Q: The target is sporulation protein YabP from Eubacteriales, with this sequence: MTDIQGRHNAIMENRSKLMLTGVNDVERFDENAVVLYTQLGELTIKGEKLHISEMSLESGELNIDGEISALIYGQRDAVSKLGFFGKLLR

The starting minibinder is: PPPKELTREVLNRVQYALFSEDIEVLEEAIELARRLIAANPEKKDDDRLLRTAIPVGRRHLERARARAAQ

Folding the sequences together gives this model.
Amino acid sequence: MTDIQGRHNAIMENRSKLMLTGVNDVERFDENAVVLYTQLGELTIKGEKLHISEMSLESGELNIDGEISALIYGQRDAVSKLGFFGKLLR
Amino acid sequence: PPPKELTREVLNRVQYALFSEDIEVLEEAIELARRLIAANPEKKDDDRLLRTAIPVGRRHLERARARAAQ
């Protein structure tokens, strides 16, 4: 059993480097968009030439380089973590 | 022929492919990532990044296969 006590930080430098913590999963990643799930819900990153420069899903860390134009948070809920049946089966 | 040299551009293309929703793209990307690691043992940081990304690609592949079986 892993006890996750972290929080989510997003630190952006010069709109060209984004350092994220509290990342639970990466759903989609191409050069124009990253869709991922954080401790605070879904995060969509839009830009150009986006790529991963560091990834540790065990520690929840993800560094993205490129040209960053938007960070968009979705609703903070548990849908992305488990889905409906996962909650019922606990 | 498939690239054997692990340049920044090759690394980026493989990374993008490992997050694809296309079964054939995912299968080719996983195999290419493994071959690139084997062919470039001296590029430890890039190899580590690819080794970390392959399990994510396999997860996407399993999801894509499940969708296709519906």

A: All structures and outcomes discussed here come from computation, and none is an experimental measurement.

Q: In the first trial, does the replacement F19Y improve the binder's predicted affinity for the target?

A: No, predicted affinity drops, so the starting design stays as the current lead. The replacement adds a hydroxyl to the ring of Phe19 in the binder's first helix. Neither version can be placed reliably on the target, so there are no contacts to explain the drop.

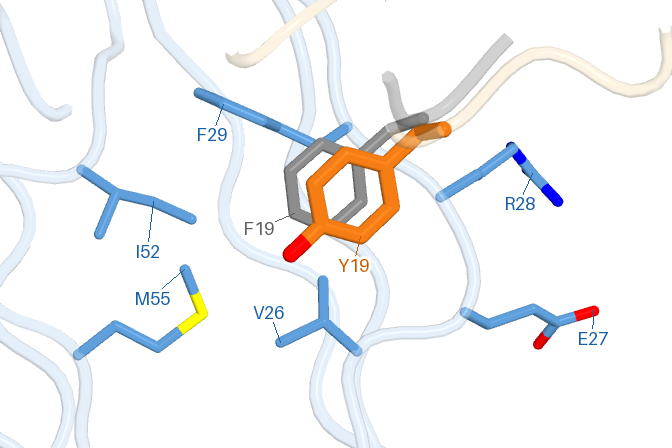
F19Y is shown with the old side chain in gray, the new one in orange, and target residues including Val26, Phe29 and Ile52 in blue. In every panel, a dashed line is a polar contact in that particular model; a bond that most other predictions lack is treated as absent in the text.

Q: True or false: with R8E, D45H and A53L, the binder is predicted to bind less well than the current lead.

A: False; it is predicted to bind far better, and all three replacements carry forward. The binder now has a well-defined position on the target. In its third helix, His45 hydrogen-bonds to target Glu54 and the backbone of target Ser53, while Leu53 brushes target Ile52 and Met55. Binder Glu8, in the first helix, just reaches target His51. Removing a negative charge near target Glu54 plausibly helps, but the gain cannot be assigned to any one replacement.

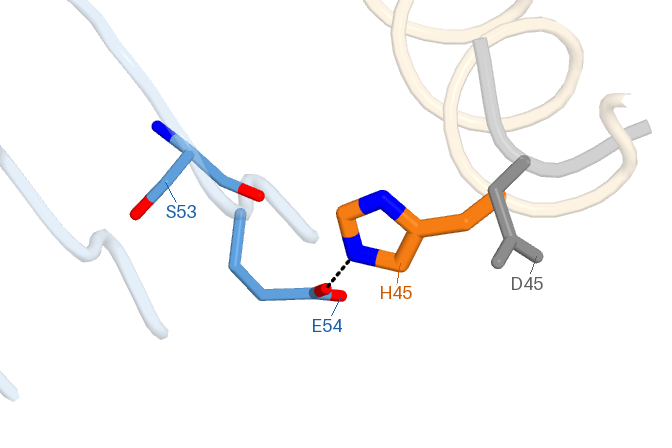
D45H is shown with target Ser53 and Glu54.

Q: Would Y16D, T52E and H60A together hurt the binder's modelled grip?

A: Yes, they are predicted to weaken it, and none is kept. Binder Tyr16, in the first helix, lies against target Phe29, Asp30 and Glu31 and hydrogen-bonds to the backbone of target Leu50. Asp16 trades this for a hydrogen bond to target His51 and sits near the like charge of target Glu31. In the binder's third helix, Glu52 keeps threonine's contact with target Met55 but loses Leu57, and Ala60 gives up a faint touch on target Val26. Lost packing and charge repulsion may both contribute.

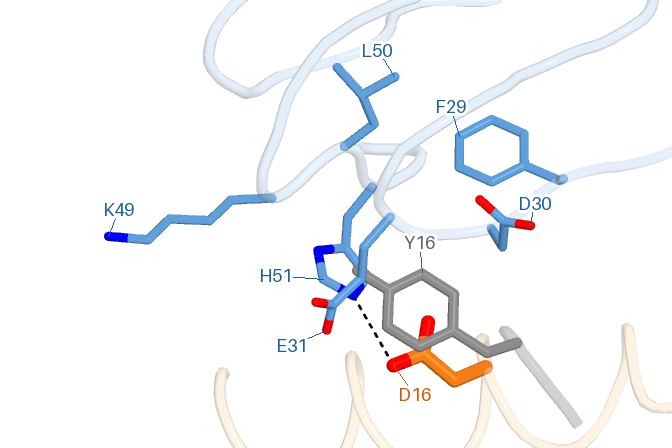
Y16D is shown with target Phe29, Asp30, Glu31, Leu50 and His51.

Q: What would you expect from R48P?

A: Expect much weaker binding, so the current lead stands. Binder Arg48 only grazes target Glu54, and Pro48 makes no lasting contact. Nearby, however, binder His45 loses its hydrogen bonds to target Ser53 and Glu54. Proline lacks the backbone hydrogen that a helix relies on, so it probably distorts this stretch of the third helix.

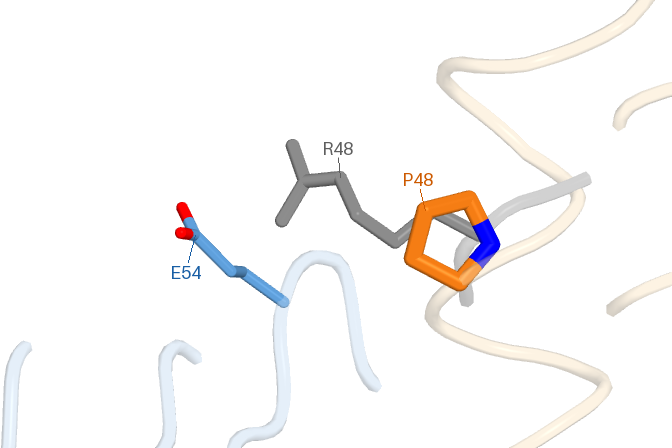
R48P is shown with target Glu54.

Q: Rank F19M against the current lead: which is predicted to bind more strongly?

A: The current lead, by a wide margin. Binder Phe19 nestles against target Val26, Phe29 and Ile52, a hydrophobic patch on the strands. Met19 keeps target Phe29 and reaches Asp30 but leaves Val26 and Ile52. Other contacts shift too, with binder His45 losing its bond to the target backbone. A flexible chain seems a poor substitute for a flat ring here.

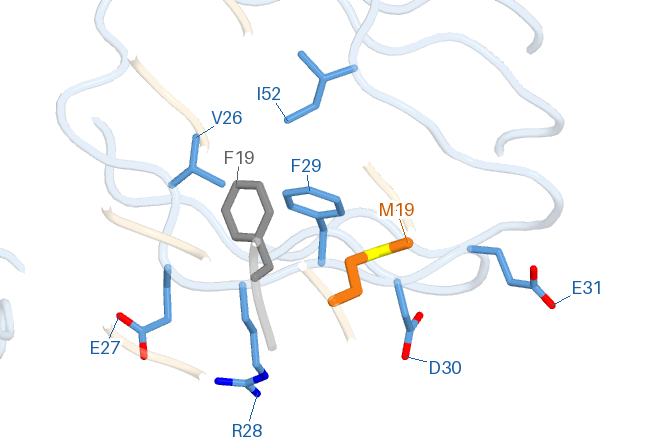
F19M is shown with target Val26, Phe29, Asp30 and Ile52.

Q: Is the combination of E8H, Y16I and V56W neutral for predicted binding?

A: No, it is predicted to be very detrimental and is set aside. Binder His8 loses the light contact with target His51. Binder Ile16 still meets target Asp30 and Glu31, but lacks tyrosine's packing against Phe29 and its bond to the Leu50 backbone. In the binder's third helix, Val56 touches target Leu57, whereas Trp56 also reaches Asp25 and Met55. That broader contact does not rescue the combination, though the effect of tryptophan alone is unknown.

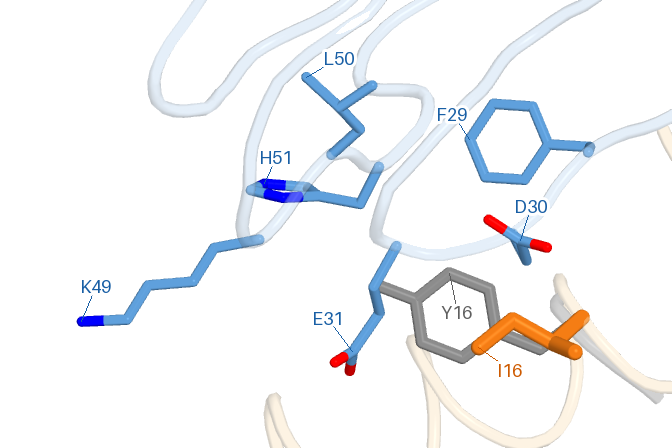
Y16I is shown with target Phe29, Asp30, Glu31 and Leu50.

Q: Does Q15F improve the computed affinity?

A: No, computed affinity falls sharply, and the current lead is unchanged. Gln15, in the binder's first helix, rests against target Phe29 and Ile52 and hydrogen-bonds to the Ile52 backbone. With Phe15, the binder has no dependable placement. The ring cannot make that bond and may be too bulky for the space.

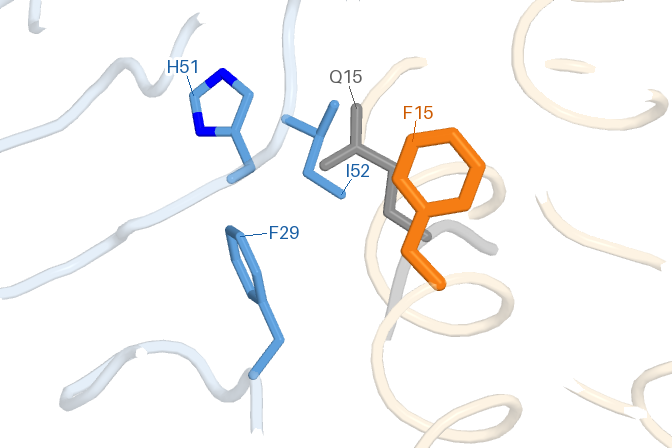
Q15F is shown with target Phe29, His51 and Ile52.

Q: True or false: with T52H, predicted binding falls short of the current lead's.

A: True, it is predicted to bind less well, so Thr52 stays. This binder threonine sits against target Met55 and Leu57. His52 keeps target Met55, hydrogen-bonds to its backbone and touches Ser56, but loses Leu57. A compact side chain may suit this hydrophobic spot better, even at the cost of a hydrogen bond.

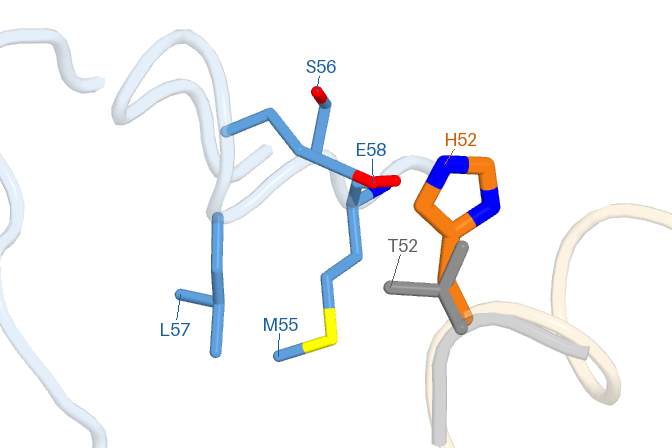
T52H is shown with target Met55, Ser56 and Leu57.

Q: Would a variant with Y16D, H60A and A64E loosen the predicted hold on the target?

A: Yes, predicted binding is far weaker, and the variant is dropped. In the current lead, Tyr16 covers target Phe29, Asp30 and Glu31, His60 skims target Val26, and Ala64 in the third helix has no stable contact. The variant's position is too uncertain for a comparison. Losing the ring while adding negative charge against an acidic surface is a possible cause.

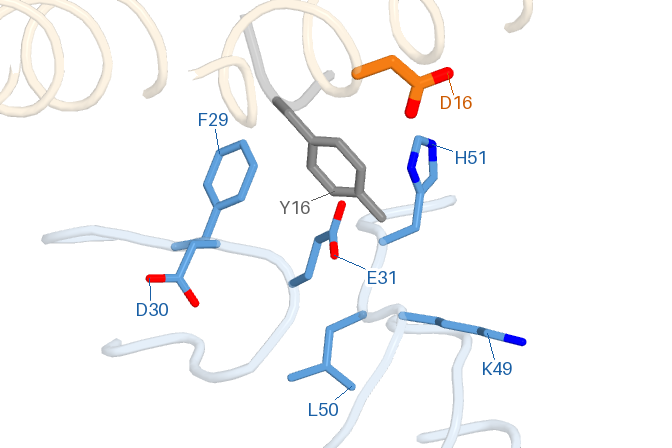
Y16D is shown with target Phe29, Asp30, Glu31 and Leu50.

Q: What should I expect if R59L is applied?

A: Expect roughly unchanged binding, and the current lead keeps Arg59. This third-helix arginine forms a salt bridge with target Asp25, whereas Leu59 leans on target Phe84. Binder Arg63 takes up a salt bridge with Asp25 in the variant, which may explain why the exchange makes so little difference.

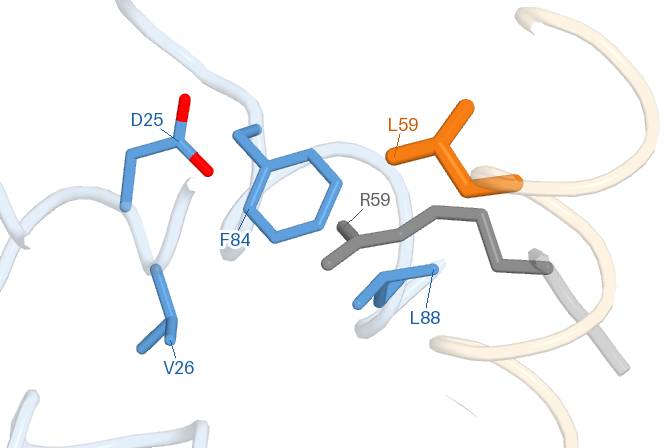
R59L is shown with target Asp25 and Phe84.

Q: Which ranks higher for predicted binding, the current lead or a variant with Y16I, R48K and L49R?

A: The current lead is predicted to bind far more strongly. The replacements alter binder Tyr16 over target Phe29, binder Arg48 beside target Glu54, and binder Leu49 against target Ile52 and Ser53. No trustworthy arrangement emerges for the variant. Losing tyrosine or putting a charge against hydrophobic Ile52 could each be costly, and this trial does not separate them.

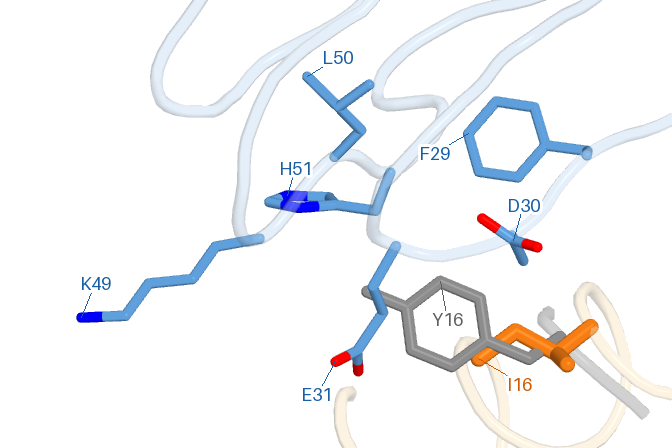
Y16I is shown with target Phe29, Asp30, Glu31 and Leu50.

Q: Is Q15S a neutral replacement as far as predicted binding goes?

A: No, it is predicted to be beneficial, and it joins the current lead. Binder Ser15 makes no persistent contact, giving up glutamine's packing against target Phe29 and Ile52 and its backbone hydrogen bond. The contacts therefore do not explain the gain. Since serine does better than glutamine and phenylalanine much worse, one inference is that a small residue leaves the helix room to settle.

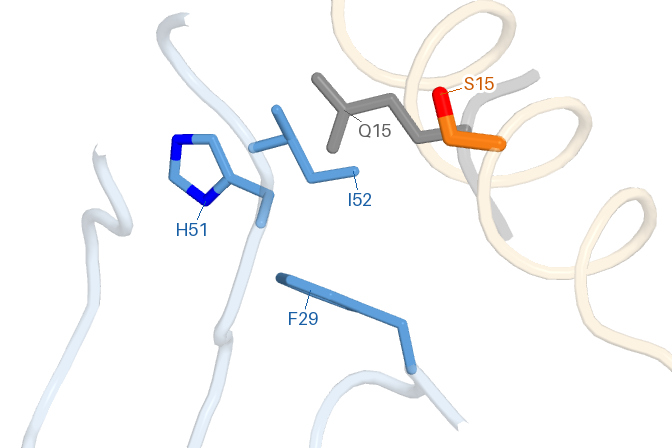
Q15S is shown with target Phe29, His51 and Ile52.

Q: Do E8N, F19Y and E62V together improve predicted affinity?

A: No, predicted affinity drops steeply, and none carries forward. Binder Asn8 loses the slight touch on target His51, and position 62, in the third helix, has no regular contact either way. Binder Phe19 at this point meets target Val26, Arg28, Phe29 and Ile52, while Tyr19 exchanges Ile52 for Glu27. Binder Thr52 and Val56 also come away from target Leu57, so the disturbance reaches both contacting helices.

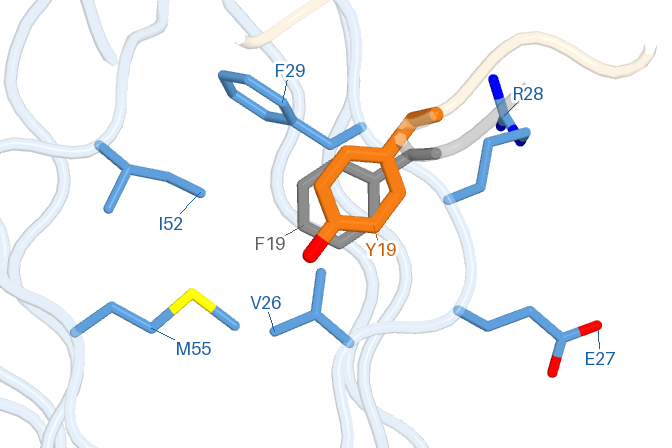
F19Y is shown with target Val26, Glu27, Arg28, Phe29 and Ile52.

Q: True or false: with F19Y alone, the binder no longer matches the current lead in predicted binding.

A: True, it is predicted to bind far less well, so Phe19 stays. Binder Tyr19 gains a hydrogen bond to the backbone of target Val26 but again leaves Ile52 for Glu27, and binder Val56 loses target Leu57. This replacement is thus enough for a large loss without its previous companions. Accommodating the hydroxyl probably draws the ring off its hydrophobic seat.

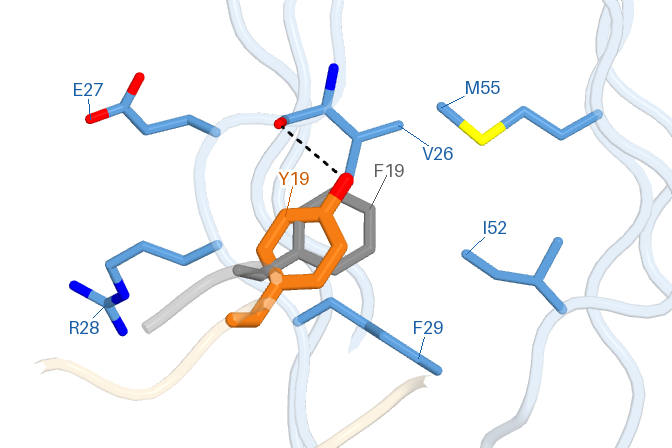
F19Y is shown with target Val26, Glu27, Arg28, Phe29 and Ile52.

Q: Would N12Y hurt the binder's modelled grip?

A: No, it is predicted to improve it, and this variant becomes the current lead. Asn12, in the binder's first helix, already rests against target His51. Tyr12 keeps that contact and adds a hydrogen bond to it, although binder Phe19 loses touch with target Arg28. Tyrosine likely suits histidine because it offers both a flat surface and a polar group.

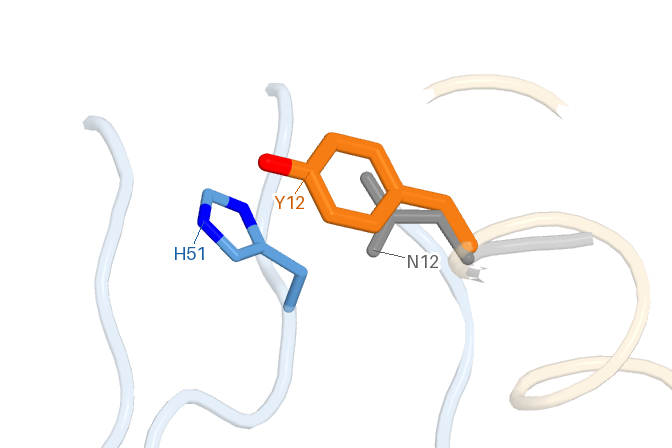
N12Y is shown with target His51.

Q: What would you expect with F19K?

A: Expect far weaker binding, leaving the current lead in place. The replacement removes the ring that covers target Val26, Phe29 and Ile52, and the binder no longer finds a convincing position. Burying a charged amine among those hydrophobic side chains is probably unfavorable.

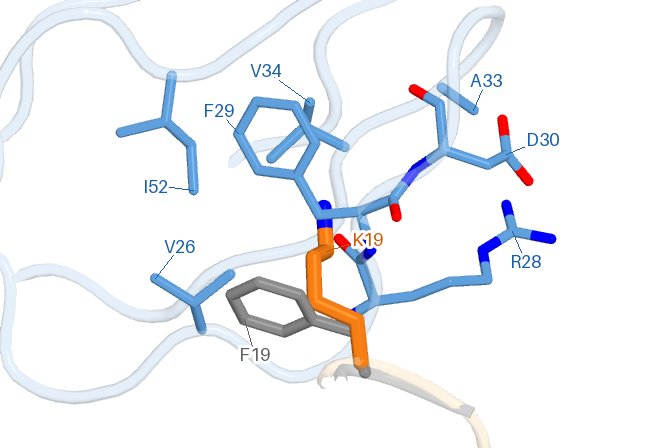
F19K is shown overlaid on the earlier design's pose, with target Val26, Phe29 and Ile52.

Q: Rank Y16R, F19E and V56F together against the current lead: which is predicted to be stronger?

A: The current lead is, by a large margin, and it stays. The variant replaces binder Tyr16 and Phe19 around target Phe29 and enlarges binder Val56 beside target Leu57. Its placement is unreliable, so its contacts cannot be read. Exchanging both rings for charges is a plausible cause, though the share of each replacement is unknown.

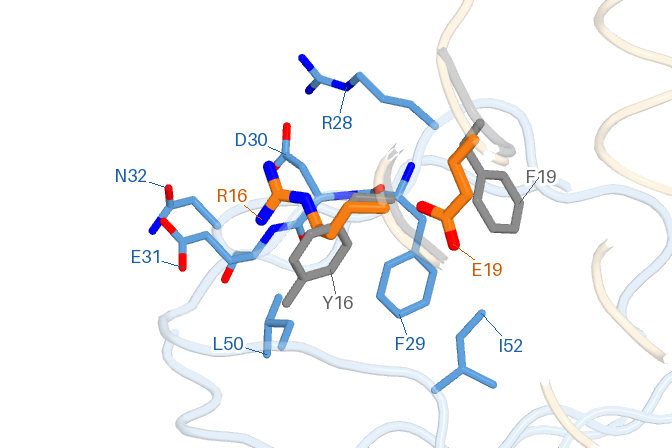
F19E and Y16R are shown overlaid on the earlier design's pose, with target Phe29, Asp30, Glu31 and Ile52.

Q: Which design is best overall?

A: The one carrying R8E, N12Y, Q15S, D45H and A53L, which has a confidently modelled interface and is predicted to bind far better than the start. Its sequence is: PPPKELTEEVLYRVSYALFSEDIEVLEEAIELARRLIAANPEKKHDDRLLRTLIPVGRRHLERARARAAQ

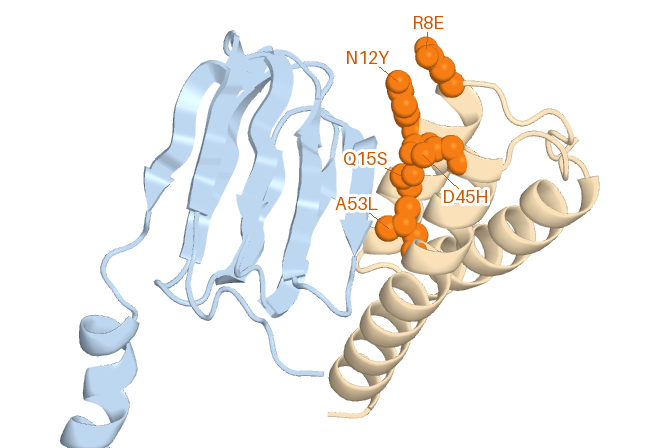
The final complex is shown with the target in pale blue, the binder in pale orange, and side chains that differ from the start as orange spheres.

Q: What does this target want from a binder?

A: The predictions favor aromatic residues along the binder's first helix: Tyr12 at target His51, Tyr16 across target Phe29, Asp30 and Glu31 with a bond to the Leu50 backbone, and Phe19 on target Val26, Phe29 and Ile52. Phenylalanine at 19 is the clearest preference, since tyrosine, methionine and lysine each do worse alone. Tyr16 is only ever replaced in combinations, so its case is less direct. Among these rings, position 15 does best with a small serine.

On the third helix, the favored design has His45 hydrogen-bonding to target Ser53 and Glu54, Leu49 against target Ile52, and compact Thr52 and Val56 over the target's Met55 and Leu57 patch. Binder His60 bonds to the backbone of target Val26, while Arg59 and Arg63 pair with target Asp25, though Arg59 appears replaceable.

The predictions argue against polar or charged groups at binder position 19, bulk at 15, proline at 48 and replacements that pull away from target Leu57. Negative charge at position 16, beside target Glu31, is probably also best avoided.